Client: My target is a RelE/ParE family toxin from a Xanthomonadaceae type II toxin-antitoxin system: MIIGKAQEKELAAFPKSIRNQFLRSLEMVEVGLVPALEHEKLKAAGKGVIELKIKGSPAYRCMYVIRKNGDVVVLHSTRKTTEGQDRKLVGTTSERLKQLGPDR

My starting binder is a nanobody: EVQLVESGGRLVRTGGSLRLSCAASGFTGDIIRDGWFRQAPGKEREVVAAIRNKVGKTWHADFVKGRFTISRDNAKNTVYLQMNSLKPEDTAVYYCAATDEDDPDYEVPYAYWGQGTQVTVSS

The two are predicted to dock like this:
Amino acid sequence: MIIGKAQEKELAAFPKSIRNQFLRSLEMVEVGLVPALEHEKLKAAGKGVIELKIKGSPAYRCMYVIRKNGDVVVLHSTRKTTEGQDRKLVGTTSERLKQLGPDR
Amino acid sequence: EVQLVESGGRLVRTGGSLRLSCAASGFTGDIIRDGWFRQAPGKEREVVAAIRNKVGKTWHADFVKGRFTISRDNAKNTVYLQMNSLKPEDTAVYYCAATDEDDPDYEVPYAYWGQGTQVTVSS
């Protein structure tokens, strides 16, 4: 599992229980299991991007991809605003996906 | 013909240990993911532990963490479940599962399943 400096800072800002729930689902993904948390494809952010969801007030999101070598790469984690679709969430995730370069 | 054959299930006392084995045969490619599942009477089948063969990553369900360990012998094409500190609640039929599909989405179910082996833990 690959979590860059910015992504670690984002997760560290969450309550410990929220951060642990995301990490546990990502550990399942690393071994090819369906993650325990609710999830969906986030096509707007790029090919292969999956959004993990924790509902509530506040709600939380964690976006990741799986590279061809099997690495699970965390792209972005954030609180969800009360506004509808969060263009900022999608834009940040898309930009960080591009920074990874091609999936070889 | 692809086969997964579990062995090692038996009656054991609370606090005892048991090692389950699952031998794989008939695969044309490499097995890339293995898992152990269990089904107790009146309950749905649940994942106990999983391993991704290529990177050697393992995962264990919270209800067995610290007590059970999945491992794999690639030369024998065999996956193991070491079960320690057994409890009556661990009583179930244990199934191994495997797949040789390389799907980056990882939503593909395990393609192959064993027949199951009974583990019974007495008080």

Where does it sit?

Consultant: On a helix end and the following loop, around target Glu27 to Leu33. Binder Val47, Ala50, Trp59 and Tyr110 gather around target Leu33, and binder Lys57 forms a salt bridge with target Glu30. Numbering is sequential along each chain, with no antibody scheme. All structures and binding effects here are computed rather than measured.

Client: With that as the baseline, are tyrosine in place of Trp59 and histidine in place of Glu107 bad news for the binder?

Consultant: Neither good nor bad: predicted binding is about the same, so the baseline stays. The smaller ring at 59 still covers target Glu27, Met28, Val31 and Leu33. His107 reaches target Val34 and Pro35, without net benefit for the pair.

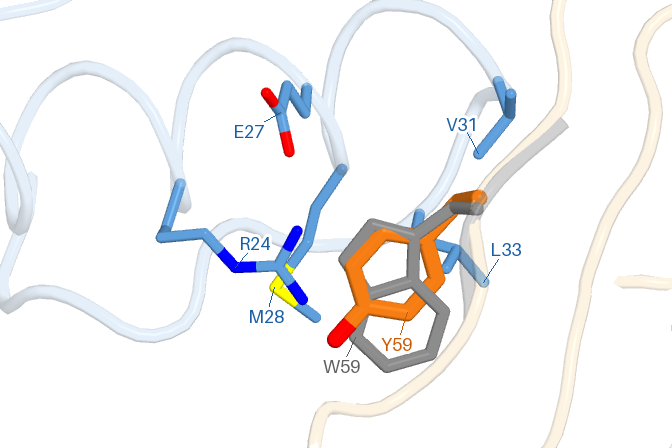
Tyrosine in place of Trp59, with the old side chain gray, the new orange, and target residues including Met28, Val31 and Leu33 blue. Dashes in these pictures mark polar contacts in a single prediction; the text counts only contacts that most of the models share.

Client: With tyrosine in place of Arg33, serine in place of Thr99, phenylalanine in place of Tyr106 and asparagine in place of Val108, does the binder hold on differently?

Consultant: Yes, it is predicted to hold better, and this becomes the baseline. In CDR1, Tyr33 trades arginine's hydrogen bond to the target Gly32 backbone for packing across Val31 and Gly32. Binder Pro109 and Tyr110 also settle against Gly32, and Tyr110 hydrogen-bonds to the Val31 backbone. The other three mutations make no lasting contact, but credit stays with the group.

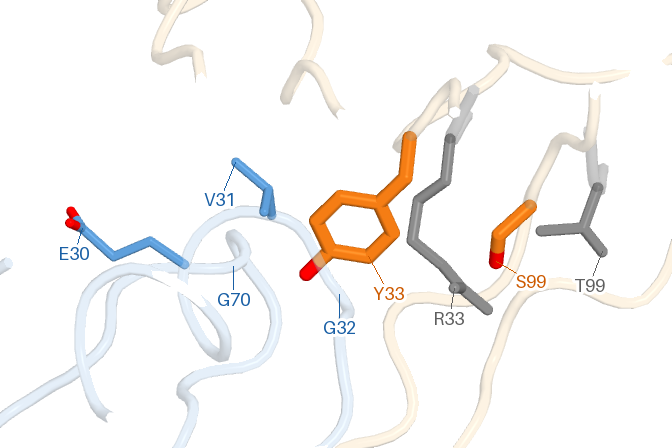
Tyrosine in place of Arg33 and serine in place of Thr99, with target Val31 and Gly32.

Client: Would asparagine in place of Asp105 disrupt binding?

Consultant: No, it enhances predicted binding and is carried forward. The CDR3 aspartate only grazes target Lys41, Lys47 and Gly48, whereas asparagine hydrogen-bonds to the target Ile66 backbone. Binder Pro104 also gains contact with target Lys68. An amide can donate a hydrogen bond where a carboxylate cannot, which may explain the gain.

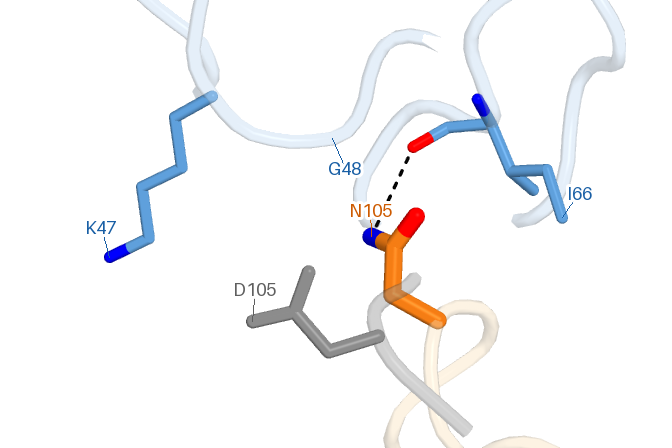
Asparagine in place of Asp105, with target Lys47, Gly48 and Ile66.

Client: Is it bad news to put phenylalanine in place of Tyr33, leucine in place of Ile51, glutamine in place of Lys57 and arginine in place of Tyr110?

Consultant: Yes, predicted binding is far worse, and the baseline stands. Arg110 loses tyrosine's hydrogen bond to target Val31 and its packing on Gly32 and Leu33. Gln57 reduces the salt bridge with target Glu30 to a hydrogen bond, and binder His60 loses its backbone bond to target Arg24. Phe33 keeps its contacts, and position 51 has little to lose. I suspect Arg110 most, though it is not isolated.

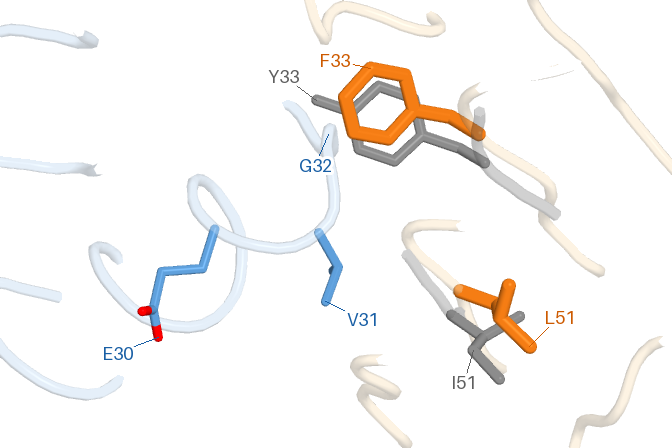
Phenylalanine in place of Tyr33 and leucine in place of Ile51, with target Glu30, Val31 and Gly32.

Client: Does the hold change with isoleucine in place of Thr58, serine in place of Pro104, lysine in place of Pro109 and tryptophan in place of Tyr110?

Consultant: Yes, the modelled hold weakens, so this mutant is dropped. Ser104 keeps target Ile66 but loses Lys68 and Gly70. Trp110 still packs, but its hydrogen bond moves from target Val31 to Gly32. Contacts at 58 and 109 are unchanged. The changes at 104 and 110 may outweigh binder Phe106's new contacts with target His39 and Ile50.

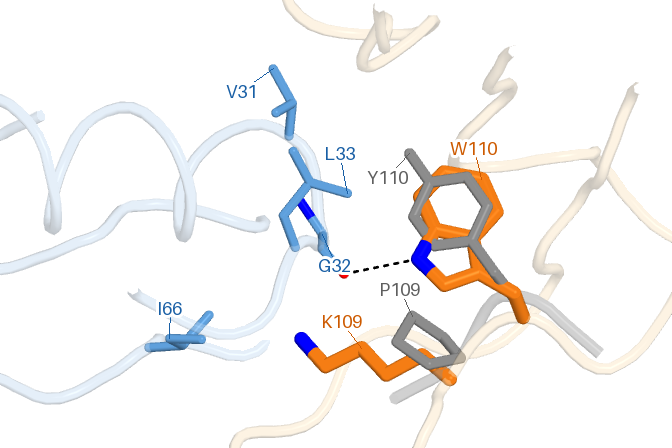
Tryptophan in place of Tyr110 and lysine in place of Pro109, with target Val31, Gly32 and Leu33.

Client: Would serine in place of Asn108 and phenylalanine in place of Tyr110 disrupt binding?

Consultant: Yes, computed binding suffers, and neither is kept. Position 108 only brushes the target either way. Phe110 still meets target Leu33, but loses Gly32 and the bond to Val31. Binder His60 also lets go of target Arg24. I infer that tyrosine's hydroxyl helps seat the ring.

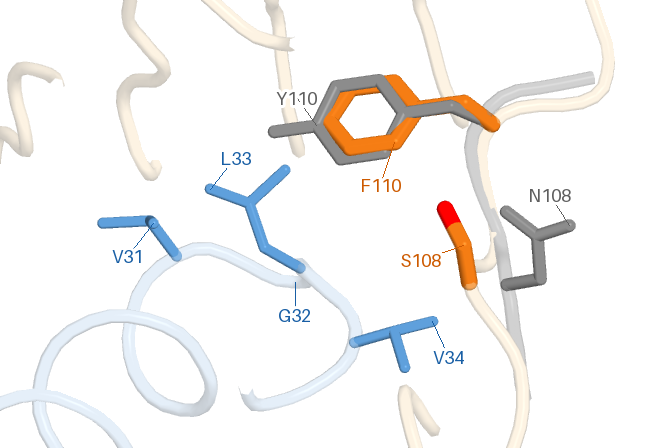
Phenylalanine in place of Tyr110 and serine in place of Asn108, with target Val31 through Val34.

Client: May I ask whether phenylalanine in place of Asp103 is bad news for the binder?

Consultant: It is: predicted binding falls, and the baseline stays. The aspartate has no stable contact, while the ring lies against target Arg67 and Lys68. Binder Phe106 gains target Pro35 and His39, but binder Pro104 loses target Lys68, and binder Pro109 loses target Gly32. In this version of the loop, the ring may unsettle its neighbours.

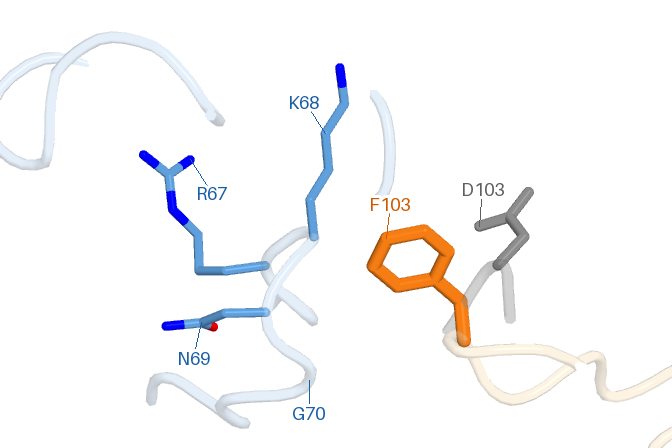
Phenylalanine in place of binder Asp103, with target Arg67 through Gly70.

Client: With isoleucine in place of Tyr33, tyrosine in place of Arg52 and serine in place of Thr58, does the binder hold differently?

Consultant: Yes, the predicted hold is far weaker, so we keep the baseline. In CDR2, Arg52 hydrogen-bonds to the backbone of target Asn69 and Gly70. The mutant loses those bonds and docks differently, with Tyr52 on target Leu33, Ile33 on target Val34 and Ser58 disengaged. Arg52 and Tyr33 may help orient the binder.

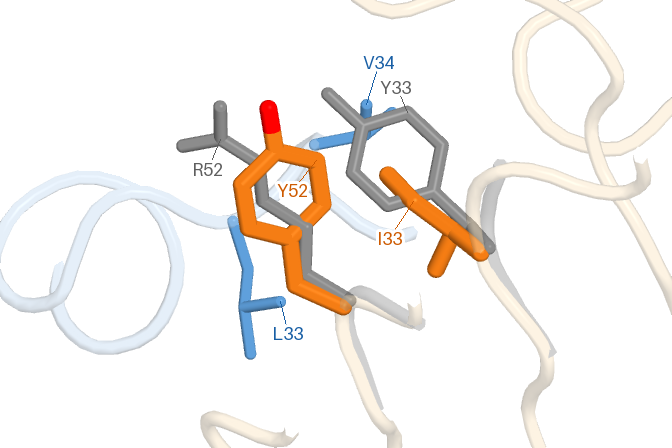
Tyrosine in place of Arg52 and isoleucine in place of Tyr33, with target Leu33 and Val34 and the old binder overlaid on the new pose.

Client: Would serine in place of Asp34, valine in place of Asp102 and phenylalanine in place of Asp103 disrupt binding?

Consultant: No, predicted binding looks undisturbed, and the baseline remains. None of those aspartates steadily engages the target, nor does Ser34. Phe103 rests on target Ile66, Arg67 and Lys68, which Val102 skims, and binder Pro104 again loses Lys68. The companion mutations seem to offset the cost of Phe103 alone.

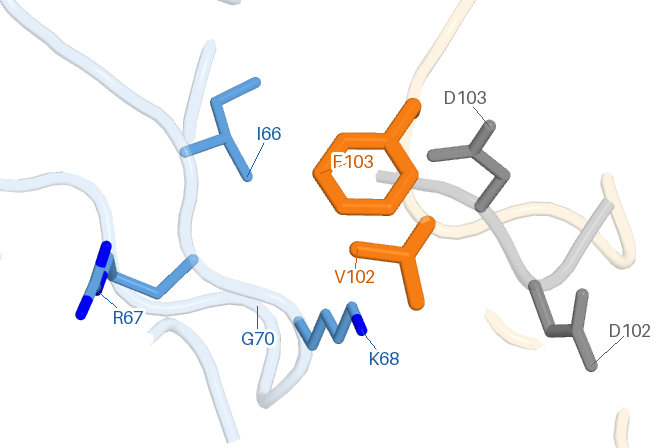
Valine in place of Asp102 and phenylalanine in place of Asp103, with target Ile66, Arg67 and Lys68.

Client: Is it bad news to put phenylalanine in place of Asp103, arginine in place of Pro104 and glycine in place of Asn105?

Consultant: No, the prediction is good news, and this becomes the baseline. Phe103 now lies on a mostly nonpolar patch: target Val29 and Gly32 through Pro35. Binder Phe106 gains target His39, Glu40 and Lys41. Positions 104 and 105 give up their packing and hydrogen bond at target Ile66. Removing proline and adding glycine may free the loop to place both rings.

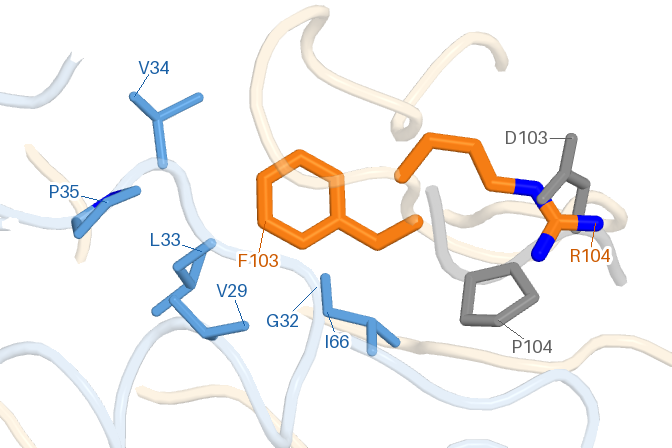
Phenylalanine in place of Asp103 and arginine in place of Pro104, with target Val29, Gly32 through Pro35 and Ile66, and the old binder overlaid on the new pose.

Client: Does the hold change with threonine in place of Asp100 and valine in place of Asp102?

Consultant: Yes, the modelled hold improves, and both join the baseline. Asp102 only grazes target Lys68, whereas valine sits against Gly70. Binder Arg52 gains a salt bridge with target Asp71, while position 100 stays disengaged. Removing two negative charges may make that bridge easier to form.

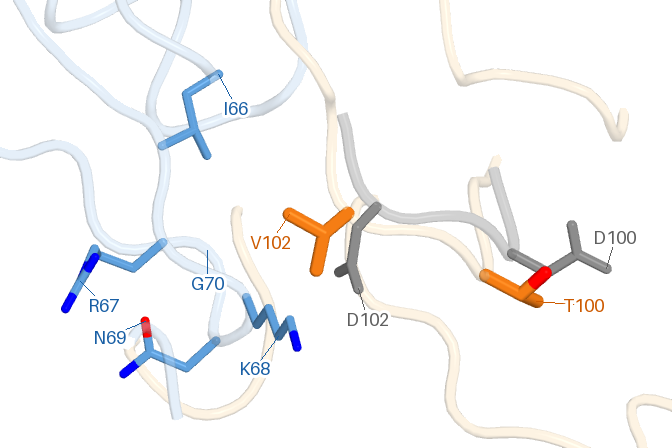
Valine in place of Asp102 and threonine in place of Asp100, with target Ile66 through Gly70.

Client: Would arginine in place of Lys57 and tryptophan in place of Asn108 disrupt binding?

Consultant: Yes, predicted binding weakens, and neither is kept. Arg57 forms a salt bridge with target Glu30, which lysine now only leans on. Trp108 turns a glancing contact into packing against target Leu33 and Val34. These added contacts do not explain the decline.

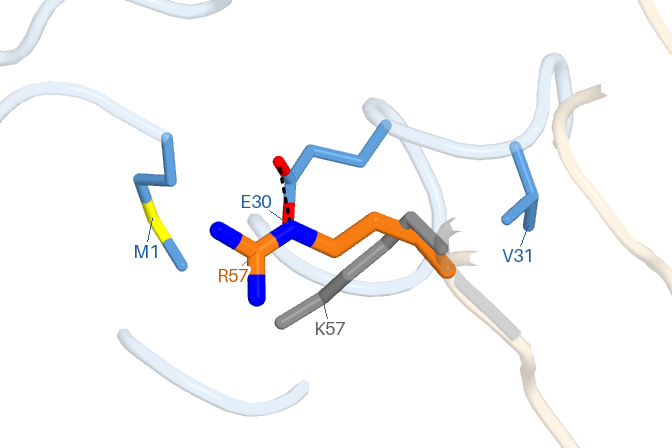
Arginine in place of Lys57, with target Met1, Glu30 and Val31.

Client: Are proline in place of Phe103, tyrosine in place of Arg104 and isoleucine in place of Glu107 bad news?

Consultant: Yes, computed binding is worse, so the baseline stands. Pro103 meets only target Ile66, leaving the nonpolar patch, and binder Phe106 loses target Glu40. Tyr104 gains target Lys68, while position 107 remains idle. Losing the ring at 103 is the likeliest cost.

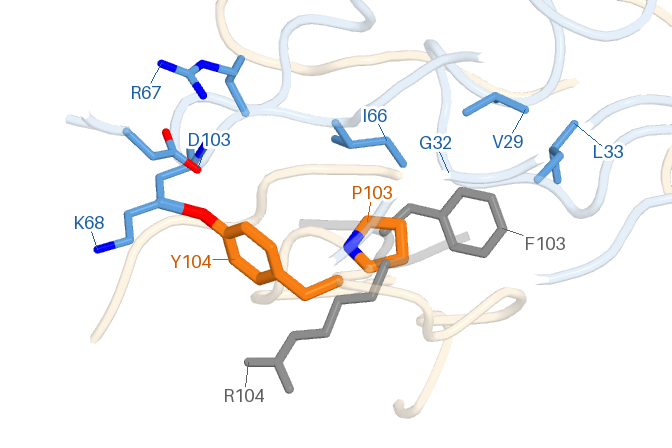
Proline in place of Phe103 and tyrosine in place of Arg104, with target Val29, Gly32, Leu33, Ile66 and Lys68.

Client: With phenylalanine in place of Tyr33, glutamate in place of both Gly105 and Asn108, and arginine in place of Tyr110, does the binder hold differently?

Consultant: Yes, it is predicted to hold far less well, and the mutant is dropped. Arg110 again loses tyrosine's contacts, neither glutamate engages, and Phe33 keeps its packing. The binder shifts: its Arg52 loses target Asp71, and its Phe103 loses target Val29 and Gly32. Arg110 is again my suspect, though it always comes with Phe33.

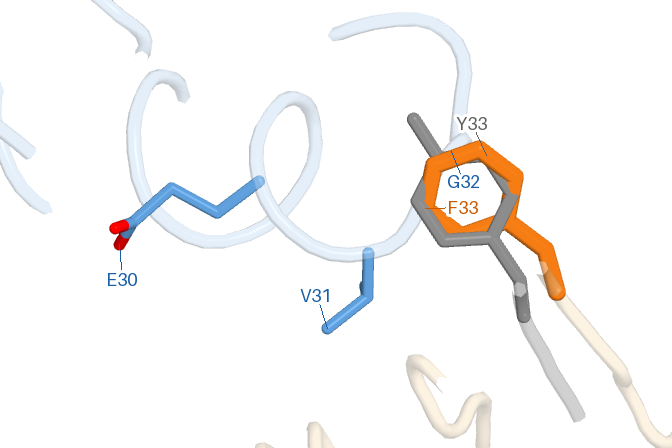
Phenylalanine in place of Tyr33, with target Glu30, Val31 and Gly32.

Client: Would asparagine in place of Arg52, methionine in place of Lys57 and tyrosine in place of Phe106 disrupt binding?

Consultant: Yes, modelled binding suffers, and the baseline stays. The shorter Asn52 contacts target Glu30 and Val31, giving up arginine's bonds to Asn69, Gly70 and Asp71. Tyr106 keeps target Lys41 but loses His39, Glu40 and Ile50. Met57 adds target Glu27, and binder Arg104 forms a salt bridge with target Asp103, apparently too little compensation.

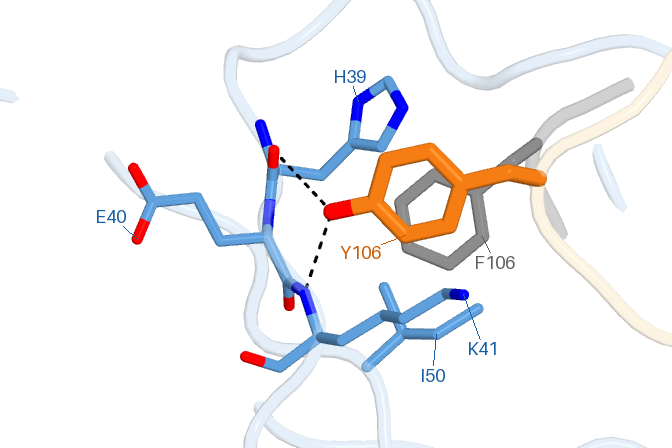
Tyrosine in place of Phe106, with target His39, Glu40, Lys41 and Ile50.

Client: Is it bad news to put serine in place of Phe103 and phenylalanine in place of Tyr110?

Consultant: Yes, predicted binding drops, and neither is kept. Ser103 retains only target Gly32 from the nonpolar patch. Phe110 again keeps only target Leu33, and binder Arg52 loses its bridge to target Asp71. Both mutations plausibly contribute.

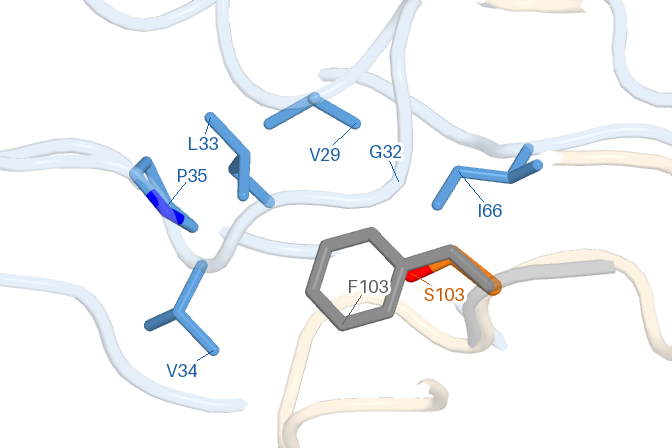
Serine in place of Phe103, with target Val29 and Gly32 through Pro35.

Client: Which design is best overall?

Consultant: The baseline that acquires Thr100 and Val102, predicted to bind far better than the start. It also carries Tyr33, Ser99, Phe103, Arg104, Gly105, Phe106 and Asn108: EVQLVESGGRLVRTGGSLRLSCAASGFTGDIIYDGWFRQAPGKEREVVAAIRNKVGKTWHADFVKGRFTISRDNAKNTVYLQMNSLKPEDTAVYYCAASTEVFRGFENPYAYWGQGTQVTVSS

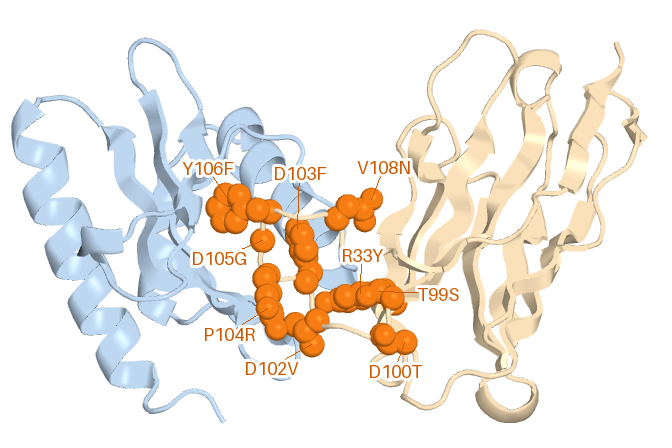
The final complex, target pale blue and binder pale orange, with side chains that differ from the start as orange spheres.

Client: What does this target want from a binder?

Consultant: The predictions favor aromatic rings around target Val31, Gly32 and Leu33, supplied by binder Tyr33, Trp59 and Tyr110. Tyrosine appears tolerated at 59 and preferred at 110, where it both packs and bonds to the Val31 backbone. They also favor a long, positive side chain at binder 52, where arginine reaches target Asn69 through Asp71.

In CDR3, they favor fewer acidic residues, valine at 102, and phenylalanines at 103 and 106, covering the nonpolar patch and the target His39 strand respectively. Context matters: Phe103 brings a predicted gain only together with Arg104 and Gly105.

They argue against replacing binder Tyr110, especially with arginine, giving up Arg52, or shrinking Phe103 once it is seated, though that evidence comes from combined mutations. Extra contacts alone do not guarantee better predicted binding.